# A minibinder against RecX

The target is the regulatory protein RecX from Aureicoccus marinus: MTFNRPTYTLEEALKKAENYCAYQERCHQEVRQKLIEMRMIPEAIDHILGHLIAEGYLNEGRFTEQFVLGKFRHKGWGKNRLRQELKQRDISGLAIDRALREIDLEEYQATFHQWVEKLWRQSTGKPQANRLQKLKDGLRYRGWEPEWIYEALGDKMKS

The starting design is a 65-residue minibinder: QPPMSRKEFRRRLAEIRDNHRRAWLDYVANSSPDDDDDDAGEEEIHRQYRASVRQLIEEAEARNQ

Predicted starting complex, target first:
Amino acid sequence: MTFNRPTYTLEEALKKAENYCAYQERCHQEVRQKLIEMRMIPEAIDHILGHLIAEGYLNEGRFTEQFVLGKFRHKGWGKNRLRQELKQRDISGLAIDRALREIDLEEYQATFHQWVEKLWRQSTGKPQANRLQKLKDGLRYRGWEPEWIYEALGDKMKS
Amino acid sequence: QPPMSRKEFRRRLAEIRDNHRRAWLDYVANSSPDDDDDDAGEEEIHRQYRASVRQLIEEAEARNQ
Repeated sequence: MTFNRPTYTLEEALKKAENYCAYQERCHQEVRQKLIEMRMIPEAIDHILGHLIAEGYLNEGRFTEQFVLGKFRHKGWGKNRLRQELKQRDISGLAIDRALREIDLEEYQATFHQWVEKLWRQSTGKPQANRLQKLKDGLRYRGWEPEWIYEALGDKMKS
Repeated sequence: QPPMSRKEFRRRLAEIRDNHRRAWLDYVANSSPDDDDDDAGEEEIHRQYRASVRQLIEEAEARNQ
């Protein structure tokens, strides 16, 4: 049982939550955390979340699509990292699978190879063993497929 | 001016979201993984979106007073 008092009426919290979702696509966990910080009790939080979903202010599919697009194309995250991060945000497996399916396979492969080259260039001038380790760690950190990583390492060993 | 209905607000917000999505897709299509300043351009697109949403909220508040 929490000893915190609510600082907002239900109507005030609804309006603030609507604006919070309007300013940026949000996941359910993020909105729940915001309402906890506003000291709303669990029953009010569930009511507000239900309202936001019903009115279209909060949408799991929209959030997931924007997250995937942003992280894949700009941060070079592979599907393993994207899936892990979305699971941590309590995104359903169905929404995750749908969003990841939208990534074109040829684009996915091309993005991987672009990141291989970027990371390899960043270690220019270092001993080959160090360069290979940095490439491996960078690609693993971004969640690319292990078999692709090992193939890329092998290719760099040959050059 | 008549008050802004919930339906009008959501419609206008959906338009702002659609515009943001198109700007985002254009930015991503013209970006390179090698660009070190990608975060600045991405943030500007999000800033423009937030400004449009702020204007909508302020208009709704003014009309509903």

Binder helix 1 runs along the target from E18 and Y57 to L69 and H74. Helix 2 meets target Q114, W115 and K118, while helix 3 rests largely on target A22 and Y23. All structures and outcomes here are computed, and none has been checked by experiment.

Each step alters the best design so far, called the incumbent. Swap positions always refer to the binder.

## Helices 3 and 2

What does I to E at position 57 do?

Prediction: The design scores below the starting incumbent. I57 lies against target N19 and Y23, whereas E57 has no reliably modelled placement. A carboxylate is probably a poor substitute for hydrocarbon beside that aromatic ring.

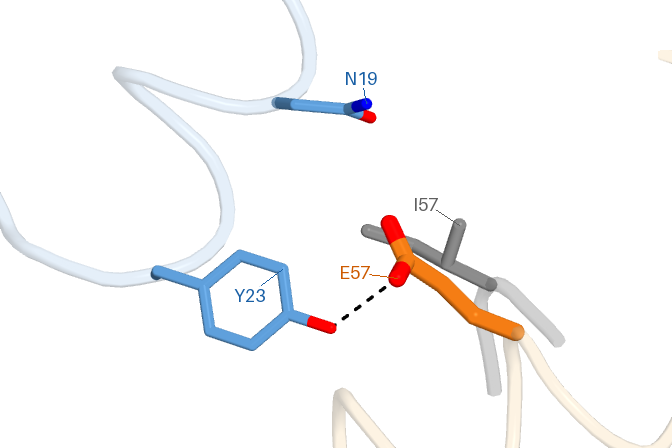
I to E at position 57 near target N19 and Y23, with the old side chain gray, the new one orange and target residues blue. Here and below, any dashes link polar atoms that lie close in one sampled model; the text counts only contacts that most of the models share.

What follows from P to I at position 33 together with D to A at position 36?

Prediction: The modelled interaction gets stronger, and both swaps are kept. I33 retains proline's contacts with target Q114 and W115 and its backbone hydrogen bond to K118, now packing against that lysine too. D36 had no lasting partner, but A36 touches target W115 and hydrogen-bonds through its backbone to K75. Binder D37 gains a salt bridge to target K118. This step alone cannot divide the credit.

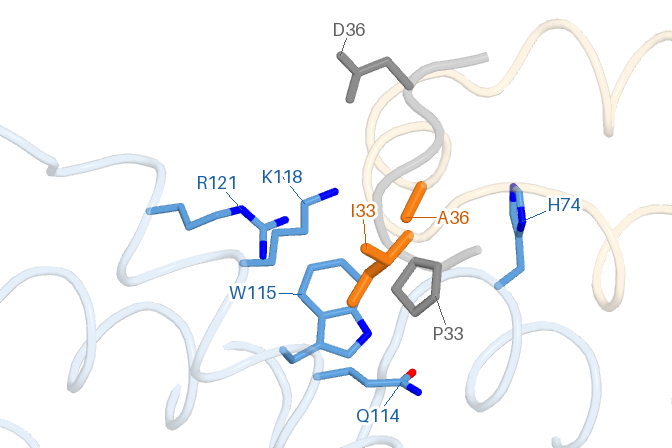
P to I at position 33 and D to A at position 36, with target Q114, W115 and K118.

## Along helix 1

How does W to Y at position 24 fare?

Prediction: It scores level with the incumbent, so W24 stays. Both rings cover target L69 and G70, suggesting that the larger indole is dispensable.

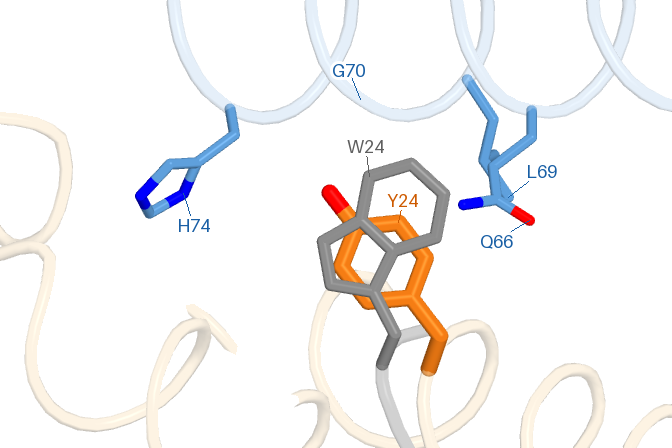
W to Y at position 24, with target L69 and G70.

What about R to F at position 17?

Prediction: The design scores far below the incumbent. R17 forms a salt bridge with target E25 and lies against R62 despite their like charges. F17 cannot be placed with confidence, and losing the charge pair is a likely cause.

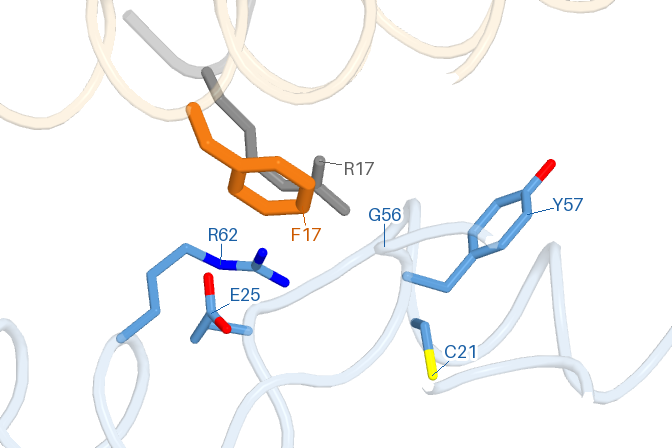
R to F at position 17, with target E25, Y57 and R62.

What comes of V to L at position 28?

Prediction: This design scores above the incumbent and replaces it. V28 touches target R73 and H74, while L28 holds only R73. Binder Y27 also loosens from target H74, and I33 loses its backbone hydrogen bond. The contacts do not explain the gain.

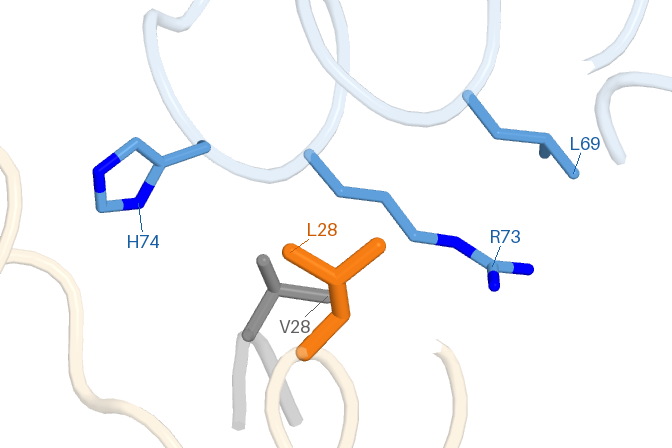
V to L at position 28, with target L69, R73 and H74.

How does H to K at position 20 compare?

Prediction: The modelled interaction is essentially unchanged, and H20 remains. Histidine has no consistent partner and lysine only grazes target Q66, so this position seems peripheral.

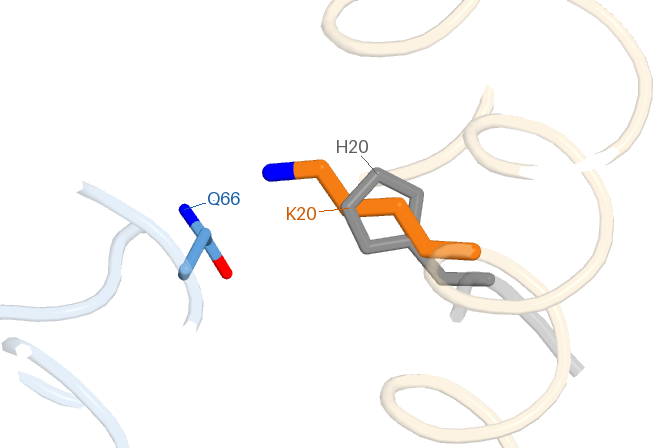
H to K at position 20, with target Q66.

What happens with Y to Q at position 27?

Prediction: The modelled interaction gets weaker. Y27 merely brushes target H74, and Q27 has no stable contact. Binder A36 and D37 also lose their bonds to target K75 and K118, so the ring may help position helix 2.

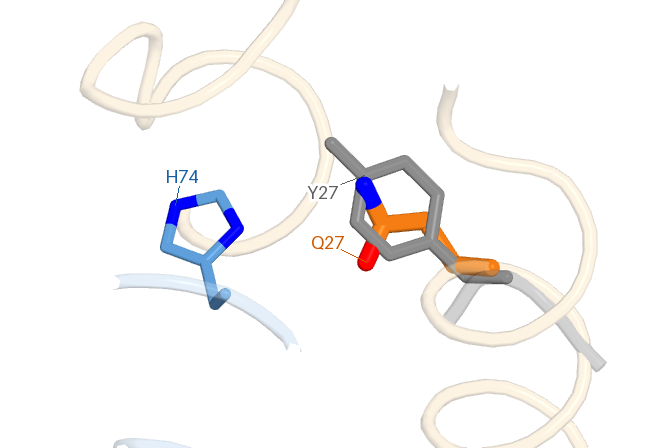
Y to Q at position 27, with target H74.

## The face of helix 3

Where does R to Y at position 50 leave the design?

Prediction: It scores below the incumbent. Either side chain rests on target Y23, but with tyrosine, binder W24 slips off target Q66 and L69. Arginine's flexible, cationic side chain may suit the Y23 ring better.

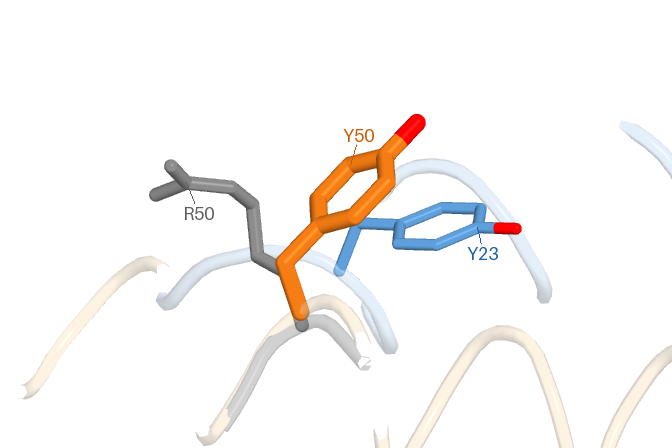
R to Y at position 50, with target Y23.

And E to W at position 42?

Prediction: The modelled interaction gets stronger, making this the incumbent. E42 touches only target H74, while W42 also covers G70. Glycine has no side chain, which plausibly leaves room for a broad ring. Binder L28 regains target H74, and W24 shifts from target G70 toward E65.

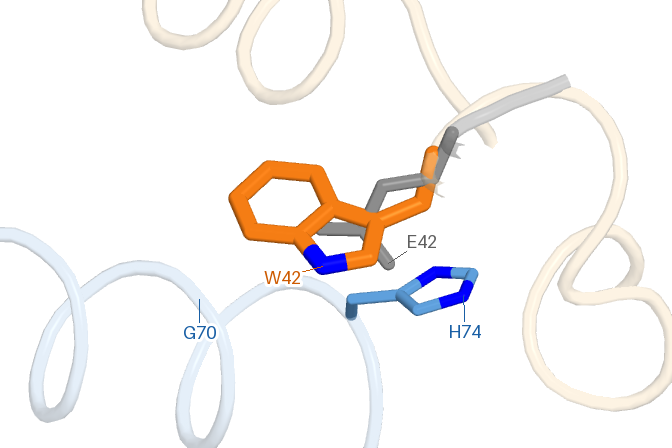
E to W at position 42, with target G70 and H74.

## The face of helix 1

What does R to F at position 17 do in this incumbent?

Prediction: It scores far below the incumbent. Here R17 pairs with target E25, hydrogen-bonds to the backbone of G56 and Y57, and lies against Y57 and R62. F17 only skims target E25 and Q66. Relieving the like-charge approach to R62 apparently cannot repay the lost polar bonds.

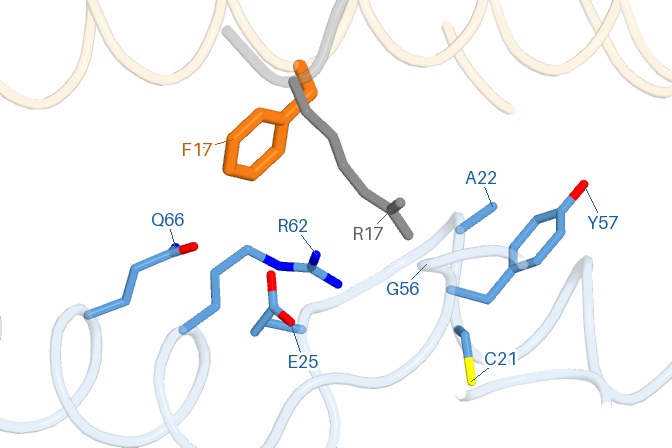
R to F at position 17, with target E25, G56, Y57, R62 and Q66.

How does W to M at position 24 turn out?

Prediction: The two designs score about alike, so W24 is retained. M24 keeps target Q66 and L69 but gives up E65, while binder L25 settles against L69. As with tyrosine, a sizeable, mostly nonpolar side chain seems sufficient.

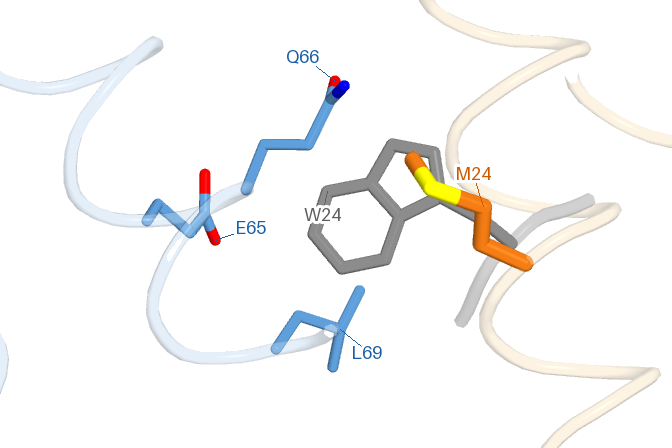
W to M at position 24, with target E65, Q66 and L69.

What results from Y to E at position 27 plus L to I at position 28?

Prediction: The modelled interaction gets much weaker. E27 loses tyrosine's light touch on target H74, and I28 keeps L69 and R73 but also misses H74. Binder A36 and D37 lose their bonds to target K75 and K118, echoing the glutamine swap at 27, though either swap could contribute.

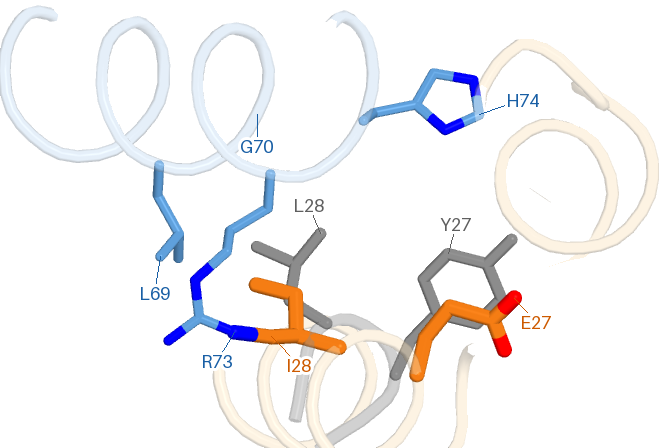
Y to E at position 27 and L to I at position 28, with target L69, R73 and H74.

What is the effect of R to F at position 6?

Prediction: The result scores far below the incumbent. R6 forms a salt bridge with target E18, whereas F6 finds no lasting partner. That charge pair probably anchors the start of helix 1.

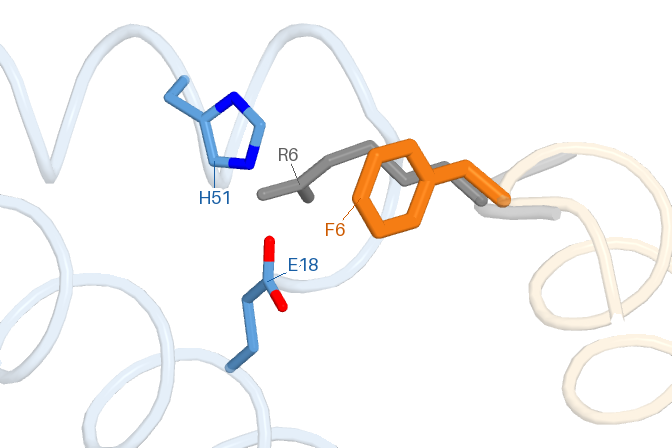
R to F at position 6, with target E18 and H51.

## Helix 2 and the flanking helices

How does I to F at position 33 fare?

Prediction: The modelled interaction becomes much weaker. F33 touches target Q114, W115 and K118 just as I33 does, but binder A36 loses target K75 and W115, and D37 loses K118. The bulkier ring may push its neighbours away.

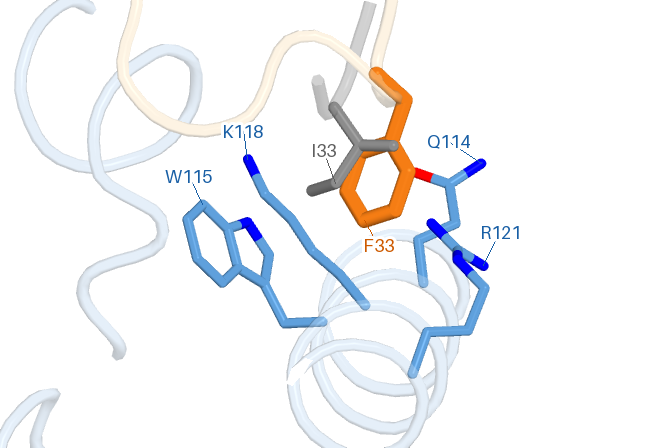
I to F at position 33, with target Q114, W115 and K118.

What about L to F at position 25 with Y to P at position 27?

Prediction: Together they score far below the incumbent. L25 only grazes target L69 and R73, while F25 packs against L69 and makes a backbone hydrogen bond to R73. Position 27 moves from target H74 to R73, and binder L28 loses L69, R73 and H74. Proline may distort helix 1, but its effect is not isolated.

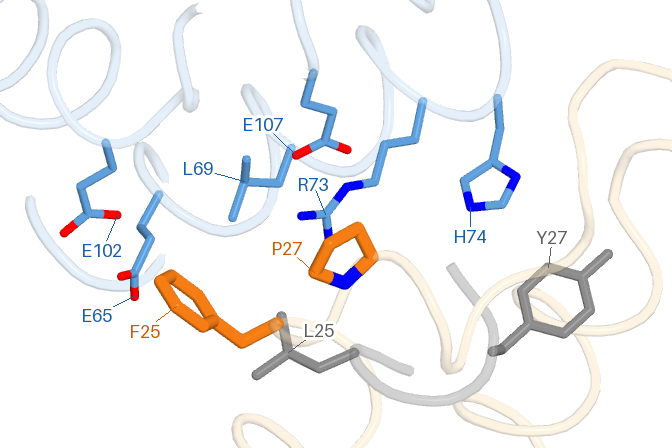
L to F at position 25 and Y to P at position 27, with target L69, R73 and H74.

What does Y to F at position 49 change?

Prediction: The design scores below the incumbent. Both rings lie against target Y23, but only tyrosine hydrogen-bonds to the backbone of A22. Binder L28 and A36 also shed contacts. The hydroxyl, the only chemical difference, probably helps seat helix 3.

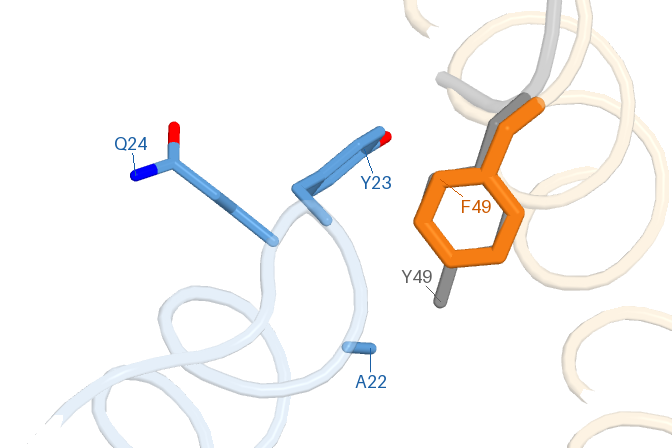
Y to F at position 49, with target A22 and Y23.

What follows from D to Y at position 38 alongside R to H at position 50?

Prediction: The modelled interaction is far weaker. In the loop, D38 hardly reaches target H74, whereas Y38 packs against it and hydrogen-bonds to the R73 backbone. H50 trades arginine's packing on target Y23 for a bond to its backbone. Meanwhile, binder R17 loses target G56, Y57 and R62 contacts. The new bonds may cost helix 1 its seating, though neither swap can be singled out.

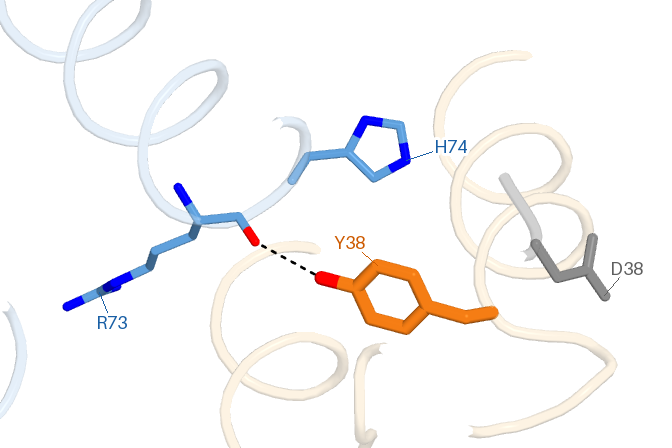
D to Y at position 38, with target R73 and H74 and the old binder overlaid on the new pose.

How does A to D at position 36 compare?

Prediction: It scores below the incumbent. A36 touches target W115 and bonds through its backbone to K75, but D36 only brushes K118 and Q122, and binder D37 loses its K118 salt bridge. This reversal isolates a benefit of alanine, which probably sits more easily against tryptophan than a charged group does.

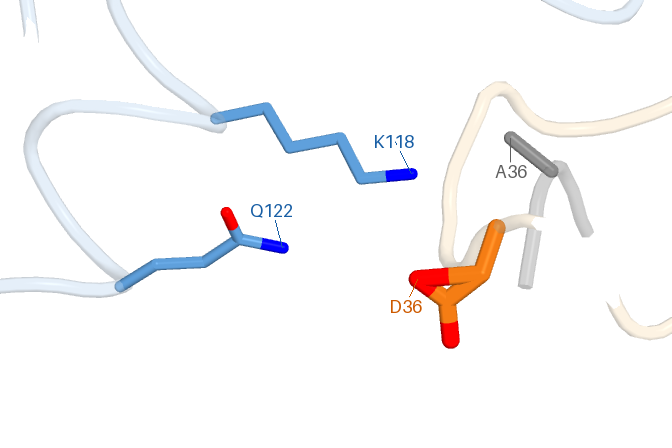
A to D at position 36, with target K118 and Q122 and the old binder overlaid on the new pose.

## The whole interface

The best design carries V to L at position 28, P to I at position 33, D to A at position 36 and E to W at position 42. It scores far above the start, with a confidently predicted interface.

Its sequence is: QPPMSRKEFRRRLAEIRDNHRRAWLDYLANSSIDDADDDAGWEEIHRQYRASVRQLIEEAEARNQ

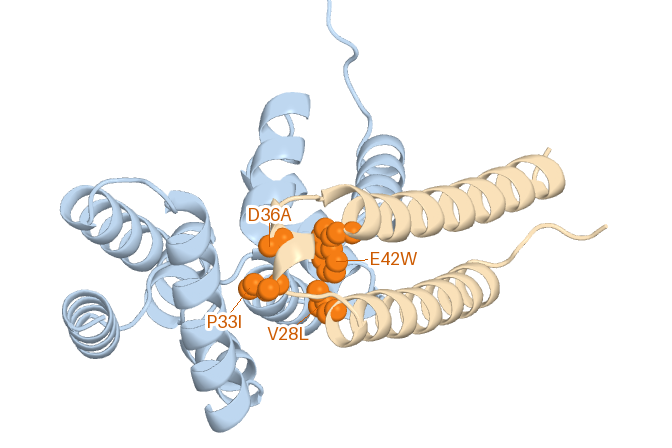
The final complex, with the target pale blue, the binder pale orange and side chains that differ from the start as orange spheres.

The predictions favor arginines at binder positions 6 and 17, facing target E18 and E25. Around target Y23, they favor binder Y49 with its hydroxyl, R50 and nonpolar I57. The target surface from L69 to H74 suits binder L28 and W42, with Y27 alongside and W, Y or M at position 24. Near target W115, they favor alanine at binder position 36 and isoleucine over phenylalanine at 33.

They disfavor aromatic replacements for those arginines, acids at positions 36 and 57, and giving up Y27. A swap that keeps or adds local contacts can still weaken the modelled interaction, often while contacts elsewhere come loose.